User: The target is a chromo domain-containing protein from Hirsutella rhossiliensis: MQGEKLWAIEAILDSKRTKQKGFQYHILWRGFDLEQATWEPLQNVVNAHIAIRDFEKHSKNKPRPTKQEVQNARLQAQQDVEESEAME
The starting design is an antibody Fv: VH: EVQLVQSGAEVKKPGESLKISCQAFGYKFTRYTIEWIRQMPGQGLEWIGLILPAKDMTNYNENFKGQATLSADKSSSTAYLQWSSLKASDTAMYFCARLNSTNPGDLPYDYWGQGTMVTVSS VL: DVVMTQTPLSLPVTPGEPASISCTSGQSLVSKNGITLLHWYLQKPGQSPKLLIYKVSDRFSGVPDRFSGSGSGTDFTLKISRVEAEDVGVYFCSQALQVPVTFGQGTKLEIK

Predicted starting complex, target first:
């Protein structure tokens, strides 16, 4: 079972894919101003299903992650949760 | 277990500054937002602001911009609240709290520090 | 800012009797995801607040089932079916829909 998402996402604003960093989403965090939005690797947001669905609905011409990118991101996200739990 | 441990009570005079700490135990500090809330004597709760330690990002209640400064030290898992030029009306119990965020977003404060009483008297 | 209004502000109760606290928000607390972001906290004497009920009606871990929450939109209620001595303290409702996070003024529950 995927662990709970730990950072509150207000909205996904944009997406891009670059050779250097791969797929990223531009994230507005709840409680922060628009100018504080950050570009995030997929693993940090892979479980934000509602935000992702909303973004894809309104951003037809923007990149979407491939199935492989999603699978890799889920594996990395699970590893991050396991490391966090081990620190307890 | 998850625990937030705050620094001890302080007695201050008007015009002095304040720095209180909130040290996190039992979870990965950088995975959660820390928020600060104060409670003036016999009154309700007032939100001060938040910090996302992983990104060193802060935002504040407009009423406290220019007075409150939030920071975090990731190596010690400690969040700080600084307050400049205290007034008697800043006498309050100051709390840090962890924001529990899930998808689709529960967003309650699931763990609170024990509070730091700050008394400002002339 | 979202205004949160609690009634009553003082609630003396005989042990074993029920108690009810009302919380009203100045605007709907339903997020675009359909989740109502209304939470209840209890601050026992000499302690920090502790989470009691989240998302209107979900009890936090360790909270007895004599506590229940209900409501929708802008009108919410916390009920205690049979008050016990350990329930004394100040009850706060809170909205988490937007910053600044805002709280009701608090309801002080006392044994009379």
């Amino acid at each position: 079972m995927q662990g709970e998402k730990l950072w509150a996402i207000e909205a996904i604003l944009d997406s891009k894919r670059t050779k250097q960093k791969g797929f990223q989403y531009h994230i507005l965090w709840r409680g922060f101003d628009l100018e504080q939005a950050t570009w995030e690797p997929l693993q940090n947001v892979v479980n934000a299903h509602i935000a992702i669905r909303d973004f894809e609905k309104h951003s037809k011409n923007k990149p979407r992650p491939t199935k492989q990118e999603v699978q890799n991101a889920r594996l990395q996200a699970q590893q991050d949760v396991e490391e966090s739990e081990a620190m307890e | 277990e998850v625990q937030l441990v705050q620094s001890g009570a302080e007695v201050k005079k008007p015009g002095e500054s304040l720095k209180i700490s909130c040290q996190a135990f039992g979870y990965k500090f950088t995975r959660y937002t820390i928020e600060w809330i104060r409670q003036m004597p016999g009154q309700g709760l007032e939100w001060i602001g938040l910090i996302l330690p992983a990104k060193d990002m802060t935002n504040y209640n407009e009423n406290f911009k220019g007075q409150a400064t939030l920071s975090a030290d990731k190596s010690s898992s400690t969040a700080y609240l600084q307050w400049s030029s205290l007034k008697a009306s800043d006498t309050a119990m100051y709390f840090c709290a962890r924001l529990n965020s899930t998808n689709p977003g529960d967003l309650p404060y699931d763990y609170w520090g024990q509070g730091t009483m700050v008394t400002v008297s002339s | 800012d979202v205004v949160m209004t609690q009634t009553p502000l003082s609630l003396p109760v005989t042990p074993g009797e029920p108690a009810s606290i009302s919380c009203t928000s100045g605007q709907s607390l339903v997020s675009k995801n359909g989740i109502t972001l209304l939470h209840w906290y209890l601050q026992k004497p000499g302690q920090s607040p502790k989470l009691l009920i989240y998302k209107v009606s979900d009890r936090f871990s360790g909270v007895p089932d004599r506590f229940s929450g209900s409501g929708s939109g802008t009108d919410f209620t916390l009920k205690i079916s049979r008050v016990e001595a350990e329930d004394v303290g100040v009850y706060f409702c809170s909205q988490a829909l937007q910053v600044p996070v805002t709280f009701g003024q608090g309801t002080k529950l006392e044994i009379k």
How does it sit?

Reply: The heavy chain makes most of the contacts. CDR-H2 covers the target's Trp7, Trp29 and Phe32, CDR-H1 lies along Leu6 and Trp7, and CDR-H3 reaches Ala48 and Ile50. The light chain touches Arg30, Gly31 and Ile50.

The structures and binding effects are all computed, not measured, and may be mistaken. Numbering is sequential along each chain. Antibody residues are marked heavy or light, and all others are the target's.

User: What does heavy K55L do?

Reply: Heavy Lys55, in CDR-H2, rests against Trp7 and Trp29 and forms a salt bridge with Glu40. The mutant scores below the starting design. Leucine still touches both tryptophans but cannot pair with Glu40, so the positive charge probably matters.

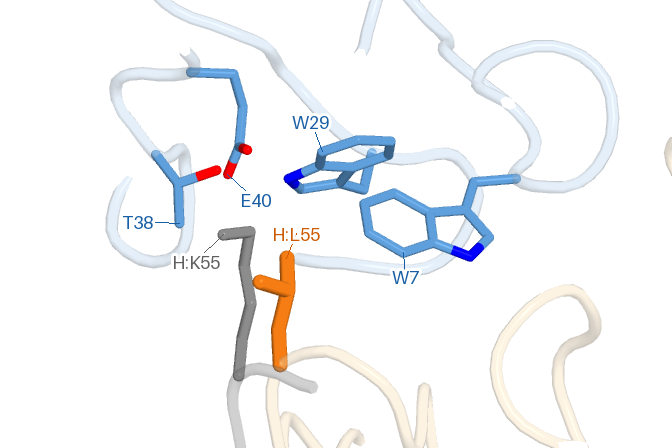
Heavy K55L beside Trp7, Trp29 and Glu40, with the old side chain gray, the new one orange and target residues blue. Here and below, any dashes link polar atoms that lie close in one sampled model; some don't hold up in repeat predictions, and the text doesn't count them.

User: And heavy L52N?

Reply: Heavy Leu52, in the same loop, lies against Trp7 and Phe32. Predicted binding is far weaker, and no reliable bound arrangement emerges. A polar amide is probably a poor partner for these aromatic rings.

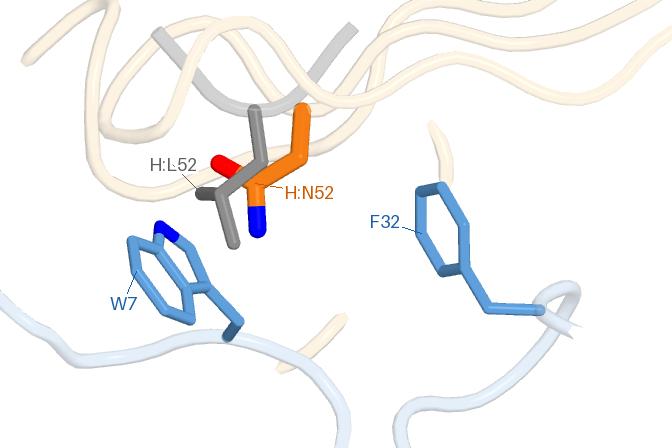
Heavy L52N with Trp7 and Phe32.

User: What about heavy Y32F + K55V + N59W?

Reply: Heavy Tyr32 touches Leu6, heavy Lys55 pairs with Glu40, and heavy Asn59 contacts Phe32 and hydrogen-bonds to the Gly31 backbone. The combination is predicted to be severely damaging, leaving the antibody's placement uncertain. Losing the lysine's charge plausibly contributes, but the three effects cannot be separated.

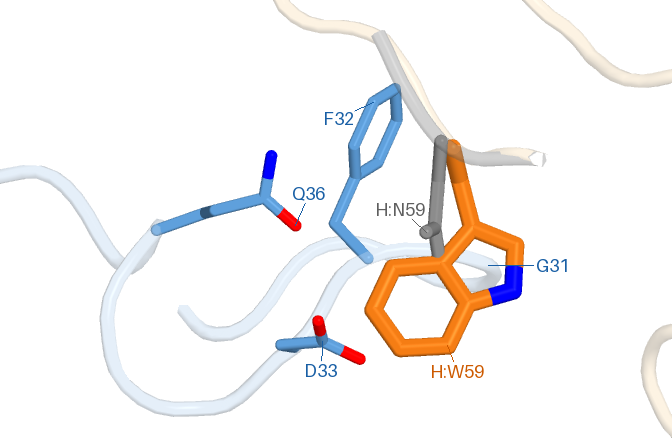
Heavy N59W laid onto the earlier design's pose, near Gly31, Phe32, Asp33 and Gln36.

User: How does heavy T33N fare?

Reply: Heavy Thr33, in CDR-H1, has no consistent contact with the target. The mutant scores above the starting design and becomes the current lead. Asparagine makes no steady contact either, so the contacts do not explain the gain.

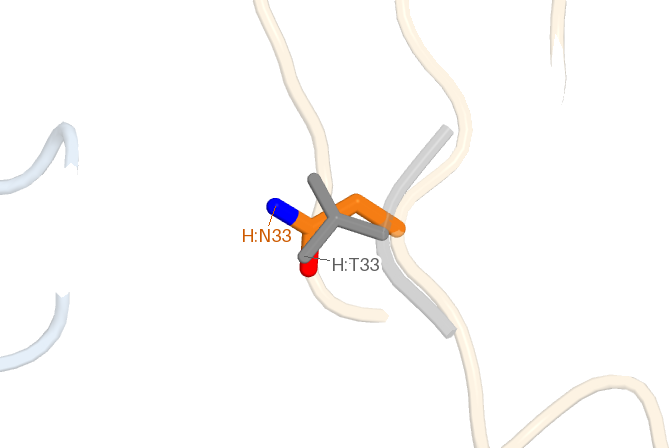
Heavy T33N, with no target residue close enough to draw.

User: What happens with heavy K28I + R31F + N103D?

Reply: In the current lead's CDR-H1, heavy Lys28 touches Ser84, while heavy Arg31 only grazes Lys5, Leu6, Trp7, Asp80 and Ser84. In CDR-H3, heavy Asn103 contacts Ala48 and hydrogen-bonds to the Asn47 backbone. Predicted binding is stronger, and all three substitutions are carried forward.

Heavy Ile28 reaches Ser84 and Glu85. Heavy Phe31 settles against Gly3, Glu4, Lys5 and Val81, and its backbone bonds to that of Leu6. Heavy Asp103 hydrogen-bonds to the backbone of His49, Ile50 and Ala51. These begin a helix, where free backbone NH groups suit a carboxylate. This helix capping and the added packing could both help.

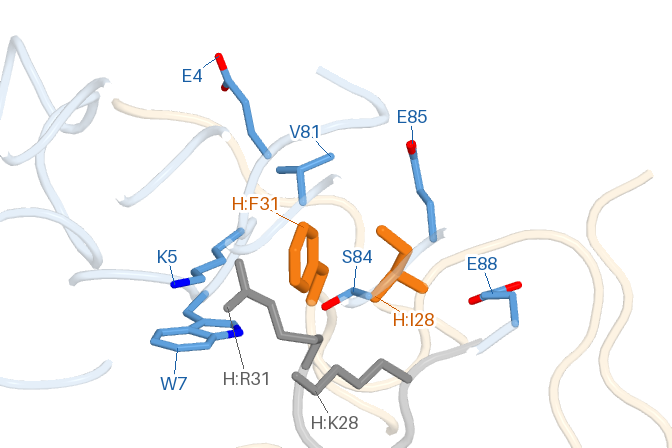
Heavy R31F and K28I near Glu4, Lys5, Trp7, Val81, Ser84 and Glu85.

User: And heavy T102R + P104V + light N33Y?

Reply: Heavy Thr102 just brushes Leu6, while heavy Pro104 and light Asn33, in CDR-L1, both touch Ile50. This set is predicted to be advantageous and joins the current lead.

Heavy Arg102 lies along Glu4 and Leu6, forming a salt bridge with Glu4. Heavy Val104 contacts Ile9, Ile50 and Ala51, and heavy Asp103 gains a backbone hydrogen bond with Ile9. Light Tyr33 covers Ile50 and Asp54 and bonds to the Glu10 backbone. Fuller enclosure of the hydrophobic Ile50 patch may help, though no single substitution can take the credit.

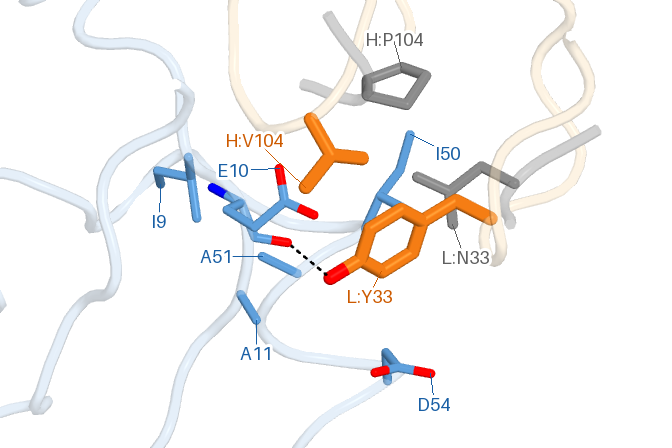
Heavy P104V and light N33Y around Ile9, Glu10, Ile50, Ala51 and Asp54.

User: What does heavy N59E do?

Reply: Heavy Asn59 now hydrogen-bonds to Asp33 as well as the Gly31 backbone, and touches Phe32. The mutant scores below the current lead. Glutamate keeps only the Phe32 contact, and heavy Leu50 loses Gly31. The likely trouble is that a carboxylate cannot donate hydrogen bonds as the amide does, and brings negative charge near Asp33.

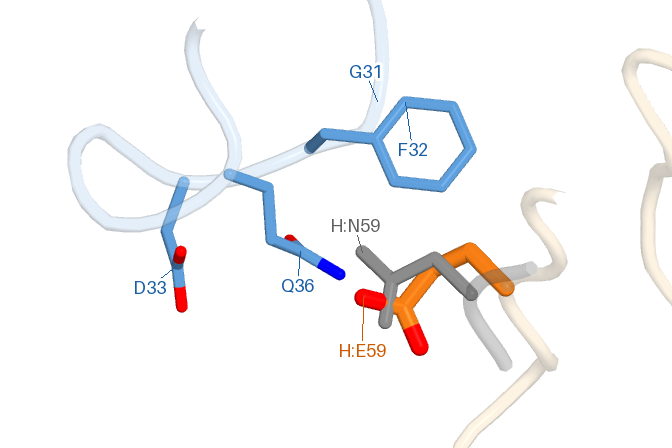
Heavy N59E beside Gly31, Phe32 and Asp33.

User: What about heavy K55E + T58A + light L97I?

Reply: Heavy Lys55 spans Trp7, Trp29 and Glu40, the backbone of heavy Thr58 bonds to Gln36, and light Leu97, in CDR-L3, skims Arg30. This mutant scores far below the current lead. Heavy Glu55 puts a negative charge close to Glu40, heavy Ala58 lacks the Gln36 bond, and light Ile97 has no steady contact. Repulsion is a likely contributor, consistent with the cost of heavy K55L.

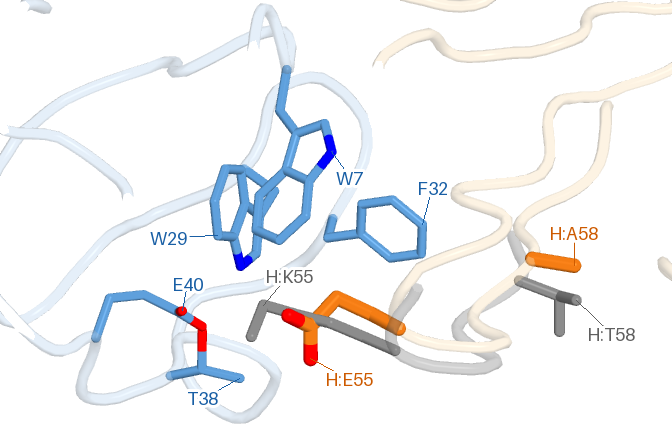
Heavy K55E and T58A with Trp7, Trp29, Phe32 and Glu40.

User: How about heavy I28K + F31D + light Y33N?

Reply: Heavy Ile28 touches Ser84 and Glu85, heavy Phe31 sits between Gly3 to Lys5 and the helix bearing Val81 and Ser84, and light Tyr33 engages Glu10, Ile50 and Asp54. Predicted binding is weaker, so the current lead stays.

Heavy Lys28 hydrogen-bonds to Ser84 but misses Glu85, heavy Asp31 makes only glancing contacts, and light Asn33 retains just Ile50. Lost packing at several sites probably adds up.

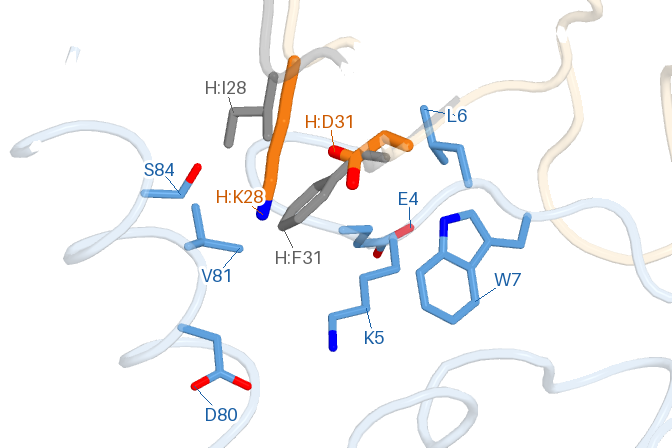
Heavy F31D and I28K near Lys5, Leu6, Trp7, Val81 and Ser84.

User: And heavy F31M alone?

Reply: Besides its ring contacts, heavy Phe31 has the backbone bond to Leu6. The substitution is predicted to be tolerated, with no clear gain, so phenylalanine stays. Methionine touches only Lys5 and Val81, and heavy Arg102 loses its salt bridge to Glu4. A sizeable nonpolar side chain may be enough here, and that bridge seems dispensable.

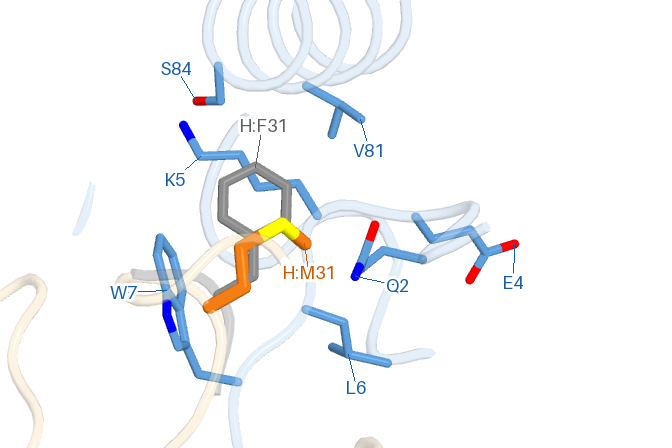
Heavy F31M with Glu4, Lys5, Leu6 and Val81.

User: What happens with heavy I51F?

Reply: Heavy Ile51, in CDR-H2, makes only faint contact with Phe32. The change is predicted to be damaging. Phenylalanine finds no steady partner, while heavy Leu50 loses Gly31, heavy Lys55 loses Trp7 and heavy Thr58 loses its bond to Gln36. The larger ring may distort the loop that positions them.

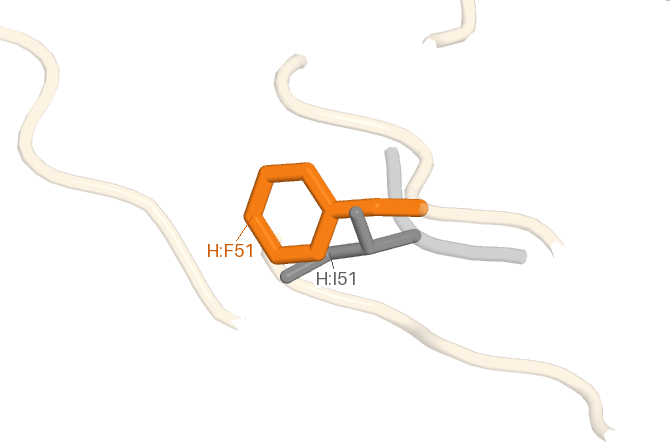
Heavy I51F, with no target residue within drawing range.

User: What about heavy L52E?

Reply: Heavy Leu52 still rests on Trp7 and Phe32. Predicted binding is much weaker, and the complex has no dependable modelled arrangement. Together with the asparagine result, this suggests that the aromatic patch needs a nonpolar partner.

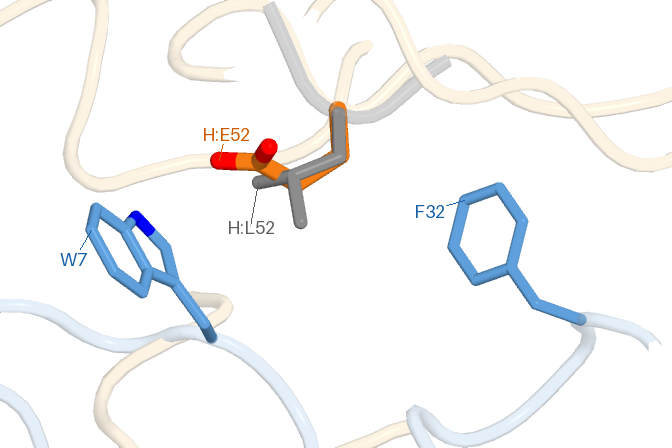
Heavy L52E laid onto the earlier design's pose, beside Trp7 and Phe32.

User: How does heavy N100R + S101T + L107F fare?

Reply: All three are in CDR-H3, where heavy Asn100 grazes Leu6, heavy Ser101 touches Ala8 and heavy Leu107 lies against Arg30. The mutant scores about level with the current lead and is not adopted. Heavy Arg100 finds no steady contact, heavy Thr101 only brushes Ala8, and heavy Phe107 keeps Arg30. The extra bulk appears to add little, and the Glu4 salt bridge again disappears without a clear net cost.

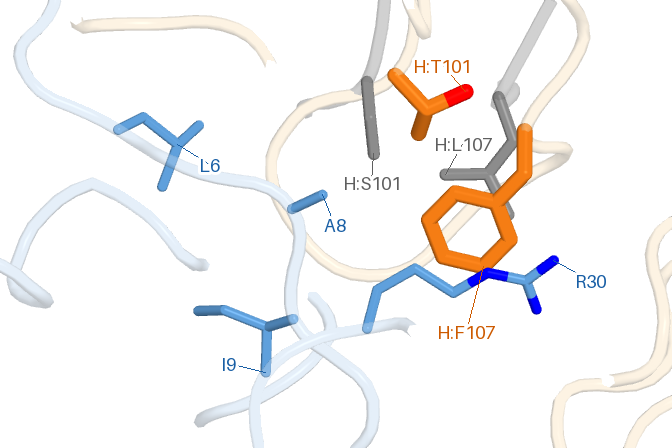
Heavy L107F and S101T near Leu6, Ala8, Ile9 and Arg30.

User: And heavy F31R + D103N + V104P?

Reply: These restore three starting residues. Heavy Phe31 contacts the target's N-terminal stretch and Val81, heavy Asp103 caps the helix at His49, and heavy Val104 touches Ile9, Ile50 and Ala51. The combination is predicted to be highly damaging.

Heavy Arg31 gains a salt bridge with Asp80, but heavy Asn103 has no steady contact and heavy Pro104 keeps only Ile50. Losing the cap and its surrounding packing probably outweighs the new bridge, though the substitutions are not tested separately.

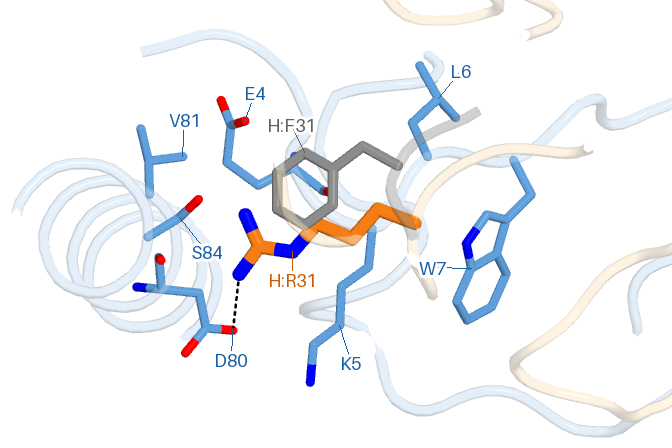
Heavy F31R with Lys5, Trp7, Asp80 and Val81.

User: What does heavy Y27F do?

Reply: Heavy Tyr27, in CDR-H1, hardly reaches Glu88. Predicted binding is essentially unchanged, and tyrosine stays. Phenylalanine makes the same marginal contact, so the hydroxyl seems to contribute little.

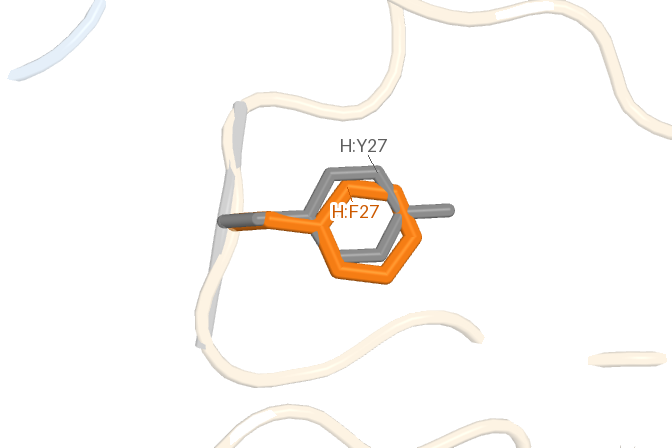
Heavy Y27F, with no target residue near enough to show.

User: What about heavy L99V?

Reply: Heavy Leu99, at the base of CDR-H3, lightly touches Ala8. The substitution is predicted to be neutral and is not kept. Valine has no steady target contact, suggesting that the original one matters little.

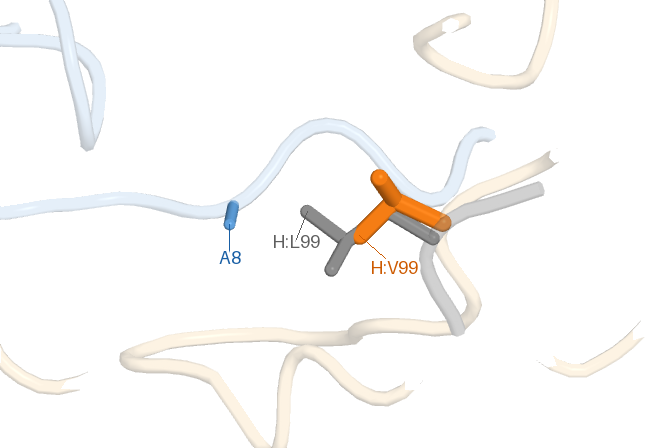
Heavy L99V beside Ala8.

User: Which design is best overall?

Reply: The current lead, which carries heavy K28I + R31F + T33N + T102R + N103D + P104V + light N33Y. It scores far above the starting design, and its interface is predicted with confidence.

Its sequence is: VH: EVQLVQSGAEVKKPGESLKISCQAFGYIFTFYNIEWIRQMPGQGLEWIGLILPAKDMTNYNENFKGQATLSADKSSSTAYLQWSSLKASDTAMYFCARLNSRDVGDLPYDYWGQGTMVTVSS VL: DVVMTQTPLSLPVTPGEPASISCTSGQSLVSKYGITLLHWYLQKPGQSPKLLIYKVSDRFSGVPDRFSGSGSGTDFTLKISRVEAEDVGVYFCSQALQVPVTFGQGTKLEIK

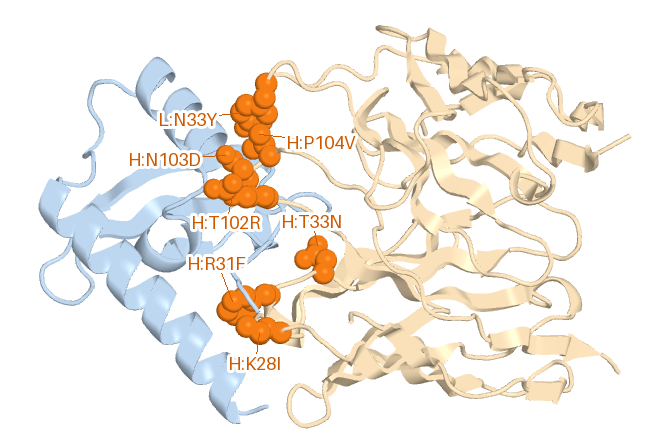
The whole final complex, with the target pale blue, the antibody pale orange and side chains that differ from the start as orange spheres.

User: So what does this target want from a binder?

Reply: The clearest predicted preferences are in CDR-H2: nonpolar heavy Leu52 against Trp7 and Phe32, positive heavy Lys55 reaching past the tryptophans to Glu40, and a hydrogen-bond donor such as heavy Asn59 facing Gly31 and Asp33.

The predictions also favor an aspartate at heavy 103 to cap the helix at His49, with heavy Val104 and light Tyr33 enclosing Ile50, although this evidence comes from combined substitutions. At heavy 31, phenylalanine or methionine suits the space between Lys5 and Val81. Heavy Asn33 is favored for reasons the contacts do not reveal.

They argue against polar or charged residues at heavy 52, losing or reversing the charge at heavy 55, an acid at heavy 59, and a bulky ring at heavy 51, which may unsettle the loop covering the target's aromatic patch.